# Mutating a minibinder against a fish C-type lectin domain protein

The target was a C-type lectin domain-containing protein from a percomorph fish, and the sequence used may be just one domain of it. The site took in its extended N-terminal segment, nearby strands and loops, and one face of a helix. The binder was an 82-residue miniprotein built largely of strands.

Target sequence: RGTWRTKSCRGFGVNSPEVMMFCPAGWLMFDSSCYEFSNWTRSWDDSRIECRKSGADLVIINSPKEQEFLYKMFKHNSWMGLSDRDSERNWKWVDGSPVSVKYWRDNQPDNGGGNSKYGEEDCGAFEVLENKDKNWNDLNCDQQQHWICEKRALVFNEK

Starting binder: GKIEERTFSVDGEDYKAIIEFDDEDPDDVLVKVYLKDDDNEDEPLGSLYTTPDEDAEEAPIPVLFLDKGKLIKLEVELEKEQ

Backbone model:
Amino acid sequence: RGTWRTKSCRGFGVNSPEVMMFCPAGWLMFDSSCYEFSNWTRSWDDSRIECRKSGADLVIINSPKEQEFLYKMFKHNSWMGLSDRDSERNWKWVDGSPVSVKYWRDNQPDNGGGNSKYGEEDCGAFEVLENKDKNWNDLNCDQQQHWICEKRALVFNEK
Amino acid sequence: GKIEERTFSVDGEDYKAIIEFDDEDPDDVLVKVYLKDDDNEDEPLGSLYTTPDEDAEEAPIPVLFLDKGKLIKLEVELEKEQ
């Protein structure tokens, strides 16, 4: 019903002692994290290396709101920080946290079911599909995909 | 969705803010900040995606960014349309 409009925009040099969160140029802030969407493609491992060069890791999706945000913002099939390479069918995020929400497309993950290259589909990708709640797929980790990095926003807590 | 552009200045440097409102989720807003004459839309100095409280009448949206080693805060004040 009611829609938003911009009333004013004002900029200030920061001199406040309050807690403020910050993301570097080229990164998008959402819910206390910074996200970067790659302009290039790489394997899962090389994508992870790129994220870690920036103090980040491949994106971890922990909530429905995060899933919706990423779905609205991403432009290309992208690696996320999800793999089962330590143990088949035991999917883990790159930080070791458990998979608390799941948005696999139908019949996924299948770990290469019916594929002559079984065992080469061990990494998770966030795909451009019509259903925002079913767009995760497991793919061969050597495939070239875009990627999404995530790191926590810097907390500025001036003393 | 609706896209608005505003300019602002800090210490003699001019910037622009692009404010994008979502068509499907009317309380979702994306704010991006650039140098006023920057042609590279893919590299904002700072950006924030957020969802103001749908029950609020006004919403302050802070975006922090660095330019030339200075930390700058953009405050975008949103208000509900009548």

Nothing here was measured: the structures were computed, and each effect on binding reflects how a structure prediction model judged the interface. Every trial mutated the binder, starting from the best design so far.

## The N-terminal segment and the patch around target Phe22

The first trial was Glu75Asp + Glu77Arg, in the binder's sixth strand, which ran alongside the target's N-terminal segment. Glu75 made a backbone hydrogen bond with target Arg10 and lay against target Phe12. Glu77 paired with the backbone of target Lys7 and Ser8 and also touched Lys7. With both mutations, the binder was predicted to bind equally well, and they were set aside. The side-chain contacts went, but the backbone bonds stayed, suggesting that strand pairing mattered most here.

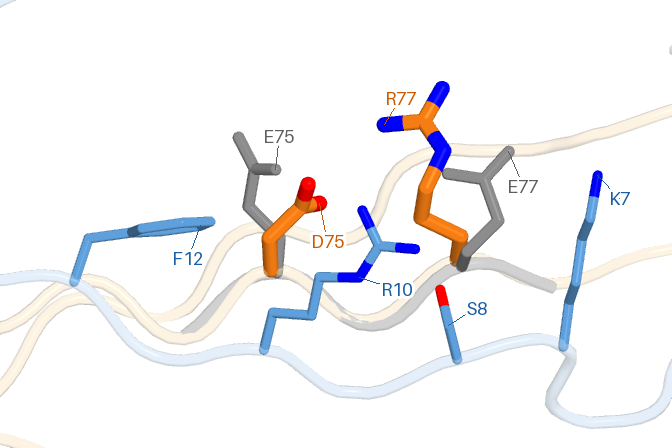
Glu75Asp + Glu77Arg by target Lys7, Ser8, Arg10 and Phe12, with old side chains gray, new ones orange and target residues blue. Throughout, dashed lines are the polar contacts of just the one model drawn; the description keeps to bonds found in a majority of the models.

Phe21Pro replaced a ring in the second strand that rested against target Trp4 and Arg5. In the model this seemed to hurt binding, and Phe21 stayed. Proline only grazed Trp4, which also lost its contacts with binder Lys2 and Ala59. The aromatic ring probably helped seat the tryptophan, and proline is a poor fit for most strands.

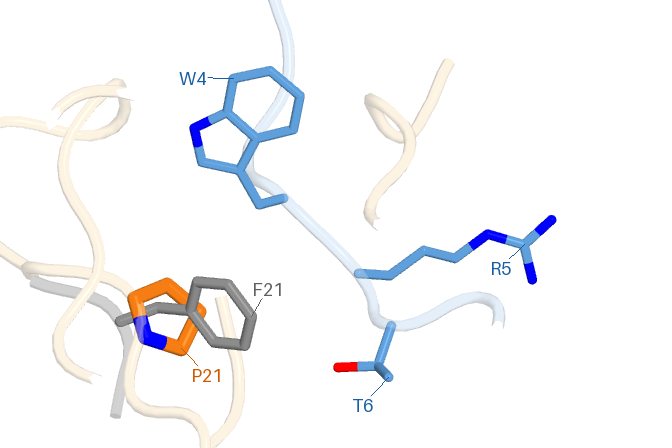
Phe21Pro beside target Trp4, Arg5 and Thr6.

Leu71His came at the start of the sixth strand, where leucine bonded to the backbone of target Val14 and nestled among target Val14, Phe22 and Phe156. Against the best design so far, it was predicted to win on binding, and it was carried forward. Histidine kept the backbone bond and the Phe22 contact, while a salt bridge appeared elsewhere between binder Asp27 and target Arg1. A flat, partly polar ring may suit the rim of an aromatic patch, but the contacts did not really explain the gain.

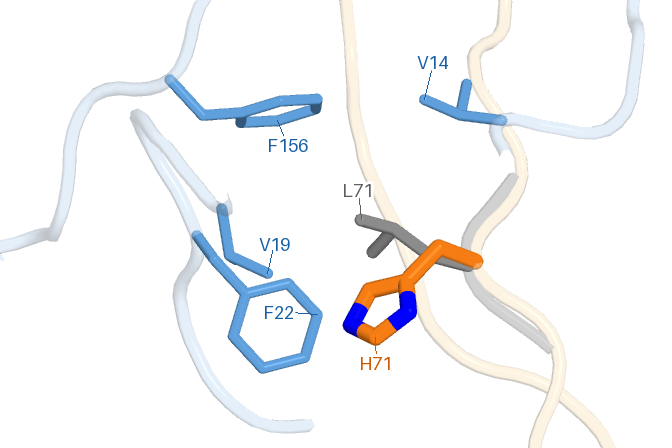
Leu71His among target Val14, Val19, Phe22 and Phe156.

Two residues along, Lys73Arg changed a lysine that paired with the backbone of target Phe12 and leaned on that residue. Predicted affinity was neither gained nor lost, so lysine remained. Arginine kept both interactions, reached target Met20 and formed a salt bridge with target Glu18. Binder contacts with target Arg1 disappeared at the same time, perhaps offsetting these additions.

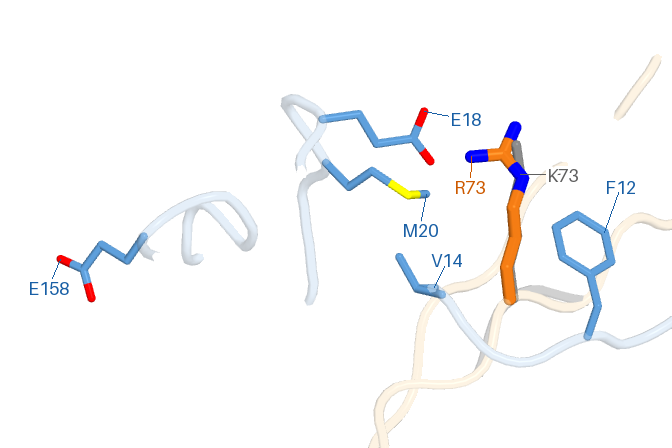
Lys73Arg with target Phe12, Val14, Glu18, Met20 and Glu158.

In the first strand, Arg6Phe replaced an arginine that hydrogen-bonded to the backbone of target Thr6 and lay across target Thr6 and Cys9. The predicted outcome was no change in affinity, and the mutation was dropped. Phenylalanine covered the same residues without the hydrogen bond, so covering that surface may have been enough.

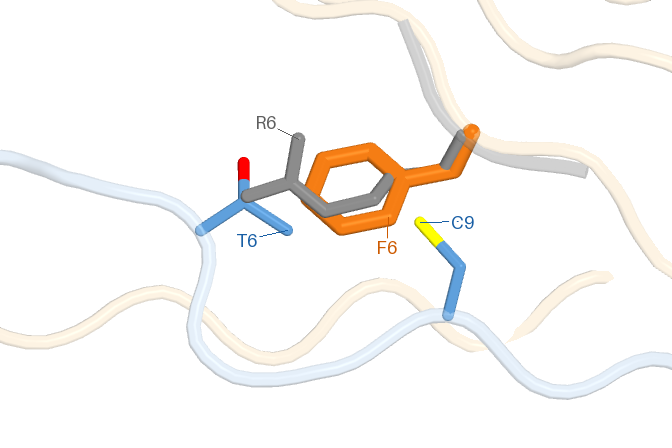
Arg6Phe against target Thr6 and Cys9.

Leu66Phe altered a fifth-strand leucine that touched target Phe22. With this swap the binder was expected to bind about as well as before, and leucine was kept. The new ring met Phe22 and found no further partner. Either hydrophobic side chain apparently served.

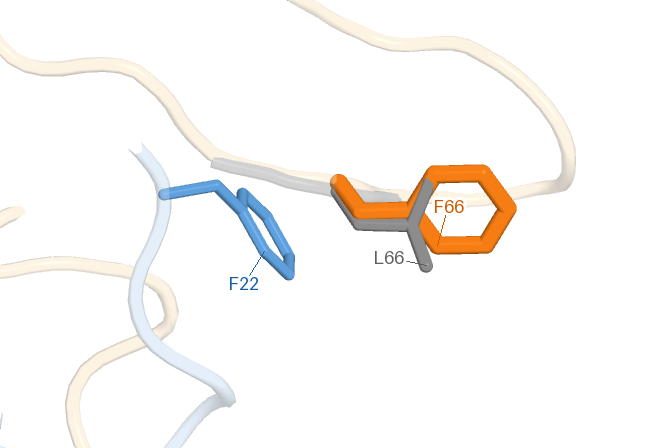
Leu66Phe next to target Phe22.

Pro62Lys, in the same strand, replaced a proline with no consistent target contact. It seemed to help binding in the prediction and joined His71 in the best design so far. Lysine lay against target Met20, and binder Phe8 picked up target Cys9. The long aliphatic stem of lysine suits a methionine neighbor, and removing proline may also have relaxed the strand.

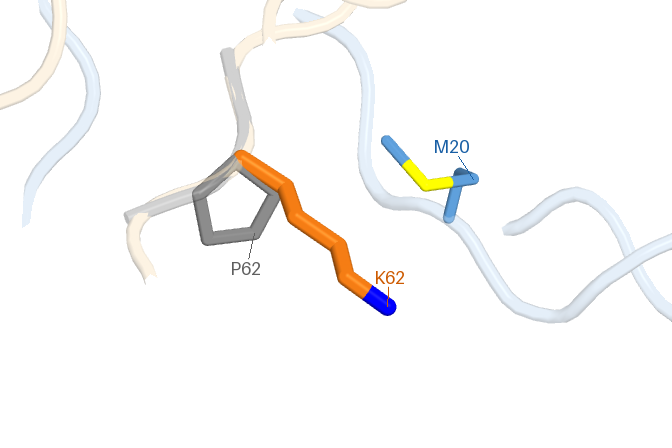
Pro62Lys beside target Met20.

## The strand at target Met29 and the adjoining helix

Ser47Ala + Tyr49Phe removed two hydroxyls from the binder's fourth strand. Both original residues made backbone hydrogen bonds with target Met29. Tyr49 also sat among target Phe30, Phe69 and Met73 and hydrogen-bonded to target Lys72. The pair was predicted to beat the best design so far on binding, and both mutations were adopted. The backbone pairing held, Ala47 touched target Leu28, and Phe49 kept its hydrophobic neighbors while resting against Lys72. Less polar side chains plausibly suited this greasy surface, though this trial alone could not divide the credit.

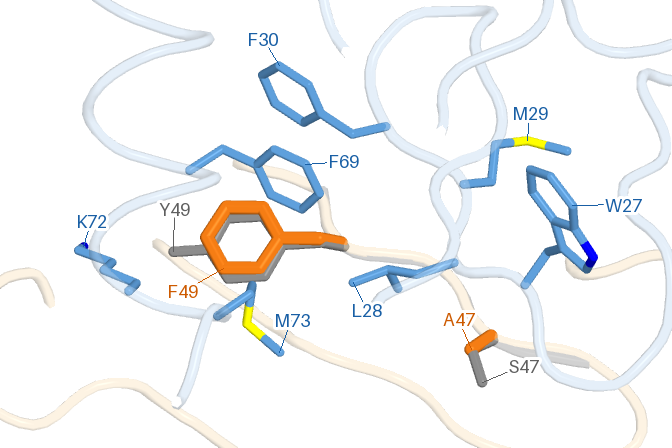
Ser47Ala + Tyr49Phe with target Trp27, Leu28, Met29, Phe30, Phe69, Lys72 and Met73.

Next came Lys2Arg + Ala47Pro. Lys2 hydrogen-bonded to the backbone of target Trp4, while Ala47 touched target Leu28 and paired with target Met29. A great deal of predicted affinity was lost, and both were discarded. The model could no longer place the binder reliably, so there were no new contacts to read. Proline was the natural suspect, since it lacks the amide hydrogen used in strand pairing, but the two changes were not separated.

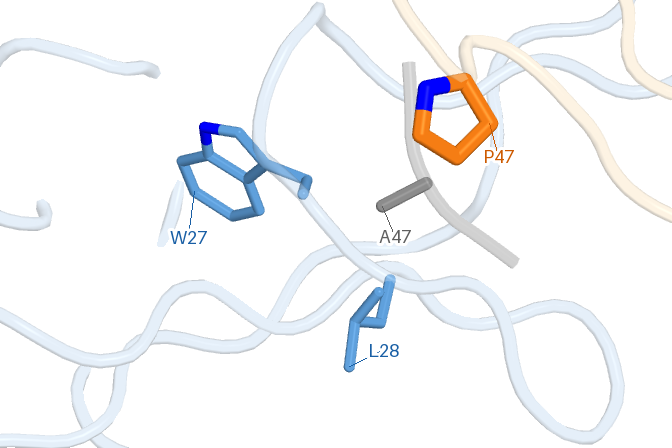
Ala47Pro near target Trp27 and Leu28.

Asp27Ile + Ala47Val changed the same alanine, along with a loop aspartate that hydrogen-bonded to target Trp4. The predicted outcome was a large loss of affinity, and neither was kept. Ile27 touched Trp4 without the hydrogen bond. Val47 still met target Leu28 but no longer paired with target Met29, and binder Asp25 lost its salt bridge to target Lys72. A branched side chain may have pushed the strands apart, although the loop mutation could have contributed as well.

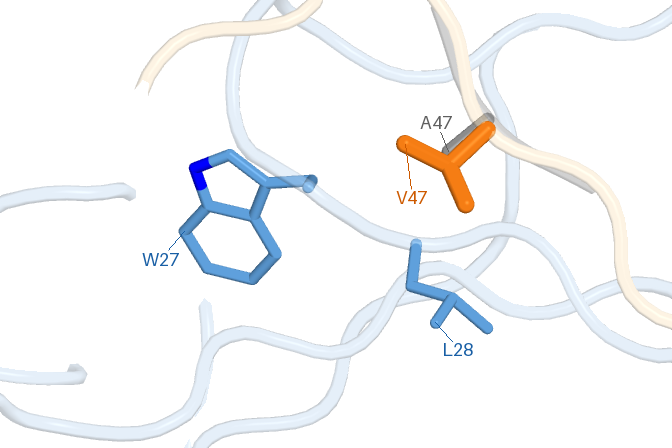
Ala47Val near target Trp27 and Leu28.

Ala47Leu + Glu79Tyr paired another change at that alanine with one in the sixth strand. Glu79 made a backbone bond and a salt bridge with target Arg5, and touched both Arg5 and target Lys7. With these mutations the binder was predicted to bind worse, so it stayed as it was. Leu47 kept the Met29 pairing and contacted target Trp27 and Leu28. Tyr79 kept its backbone bond and spread over target Arg5, Thr6 and Lys7, but gave up the salt bridge, and binder Asp22 let go of target Lys72. Crowding at position 47, the missing charge at 79, or both could have been responsible.

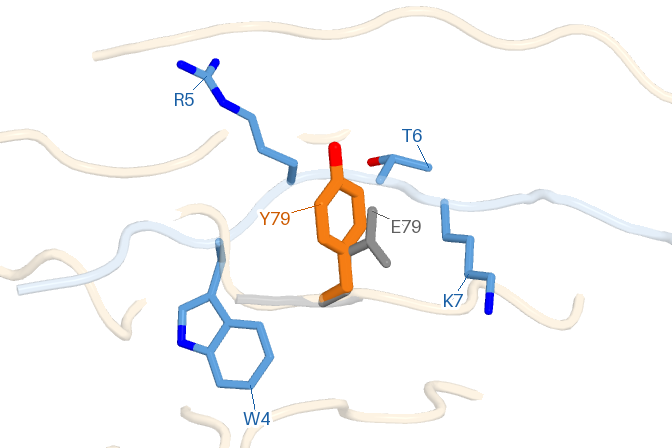
Glu79Tyr alongside target Trp4, Arg5, Thr6 and Lys7.

## Around target Cys9, Lys72 and Trp4

Phe8Ile replaced a first-strand ring lying over target Cys9 and Gly11. It seemed not to matter for predicted binding, and phenylalanine stayed. Isoleucine held on to Cys9 and met target Arg10 instead of Gly11, so the position apparently did not require an aromatic.

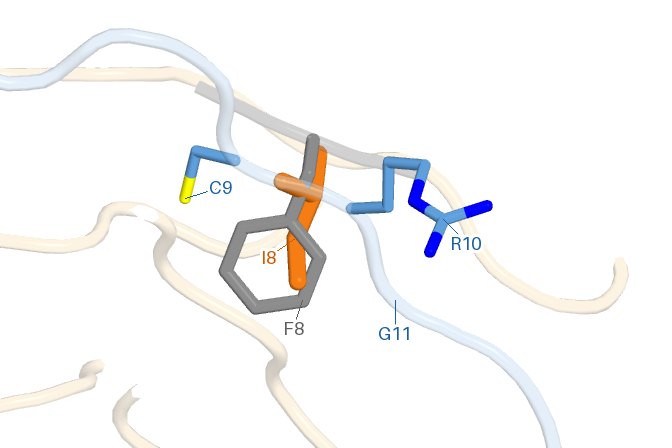
Phe8Ile over target Cys9, Arg10 and Gly11.

Phe49Tyr restored the hydroxyl to a ring that sat among target Phe30, Phe69, Lys72 and Met73, with its backbone paired to target Met29. It likely tied with the best design so far on predicted binding, and Phe49 was retained. Tyrosine regained its hydrogen bond to Lys72 and kept the hydrophobic neighbors. Because this reverted just half of Ser47Ala + Tyr49Phe at no evident cost, Ala47 was the more probable source of that earlier gain.

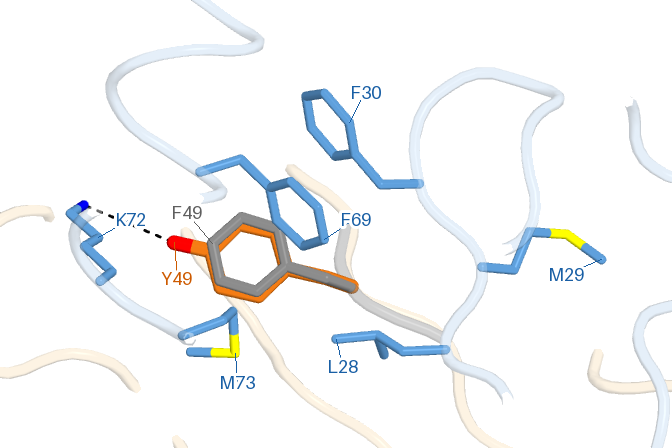
Phe49Tyr with target Leu28, Met29, Phe30, Phe69, Lys72 and Met73.

Lys2Ile + Glu4Arg changed the start of the first strand. Lys2 bonded to the backbone of target Trp4, and Glu4 hydrogen-bonded to target Thr6, including its backbone. Computed affinity was neither gained nor lost, and the pair was not taken up. Ile2 had no lasting contact and Arg4 only brushed Thr6, so those hydrogen bonds appeared dispensable. That also strengthened the suspicion against proline in Lys2Arg + Ala47Pro.

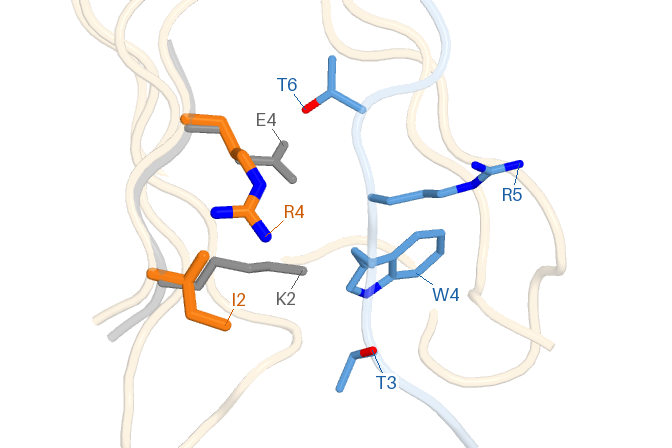
Lys2Ile + Glu4Arg near target Thr3, Trp4, Arg5 and Thr6.

Ile19Met + Asp25Leu changed a second-strand residue that just reached target Thr6 and a loop aspartate that formed a salt bridge with target Lys72. The prediction was a large loss of affinity, and both were rejected. Met19 settled against Thr6, Leu25 touched Lys72 with no charge to offer it, and binder Asp27 lost its hydrogen bond to target Trp4. Disturbing the acidic loop was a plausible cause, though methionine could not be cleared.

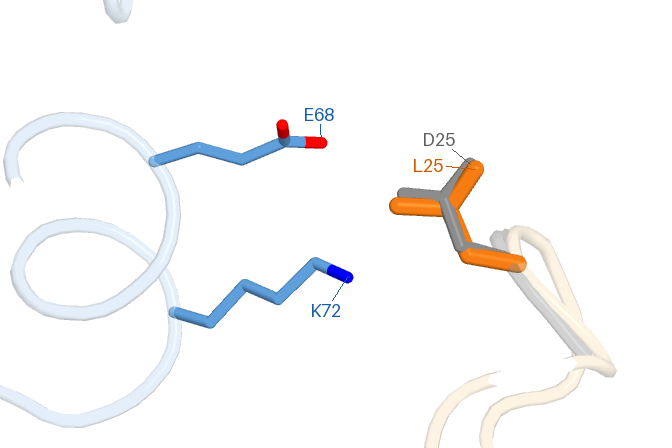
Asp25Leu beside target Glu68 and Lys72.

Phe21Pro was then tried on the updated binder, where the ring still rested against target Trp4 and Arg5. The mutant was again predicted to bind worse, and Phe21 stayed. Proline scarcely reached Trp4, and the hydrogen bonds from the binder's Lys2 and Asp27 side chains to that residue were lost. The same result in two backgrounds supported a role for the ring in organizing this corner.

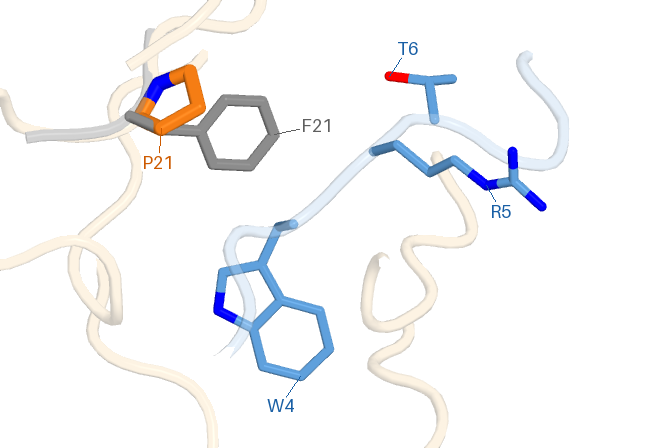
Phe21Pro in the updated binder, with target Trp4, Arg5 and Thr6.

## The complex as a whole

The best design overall carried Ser47Ala + Tyr49Phe + Pro62Lys + Leu71His. It was predicted to bind far better than the starting binder, with a confidently modelled interface. In that model, binder Lys62 and Lys73 both formed salt bridges with target Glu18, and His71 touched target Val14, Phe22 and Phe156.

Final binder: GKIEERTFSVDGEDYKAIIEFDDEDPDDVLVKVYLKDDDNEDEPLGALFTTPDEDAEEAPIKVLFLDKGKHIKLEVELEKEQ

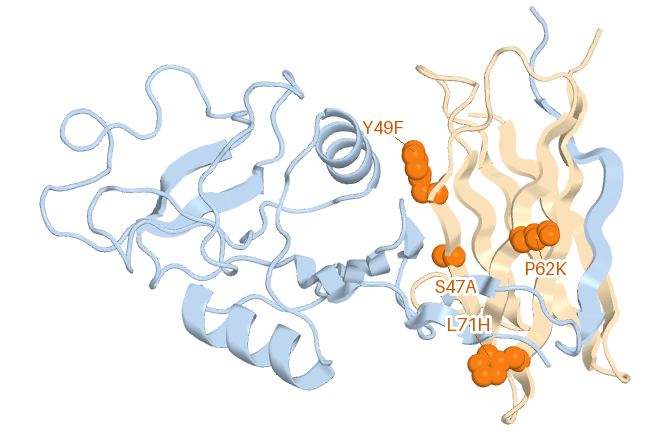
The whole final complex, with the target pale blue, the binder pale orange and side chains that differ from the start as orange spheres.

The predictions favored a binder that paired backbones in two places: positions 71 to 81 along the target's N-terminal segment, and positions 47 and 49 against target Met29. Position 47 did best with a small, nonpolar alanine, and either phenylalanine or tyrosine suited position 49 against the helix. The models also favored phenylalanine at 21 beside target Trp4, histidine at 71 by target Phe22, and lysine over proline at 62 near target Met20 and Glu18. Positions 2, 4, 6, 8, 66, 73, 75 and 77 tolerated the substitutions tried.

Proline at 21 was the clearest thing to avoid. The predictions also argued against proline, valine or leucine at 47, hydrophobic replacements for Asp25 and Asp27, which faced target Lys72 and Trp4, and giving up the Glu79 salt bridge to target Arg5. Those warnings were less certain, since each came from a double mutation.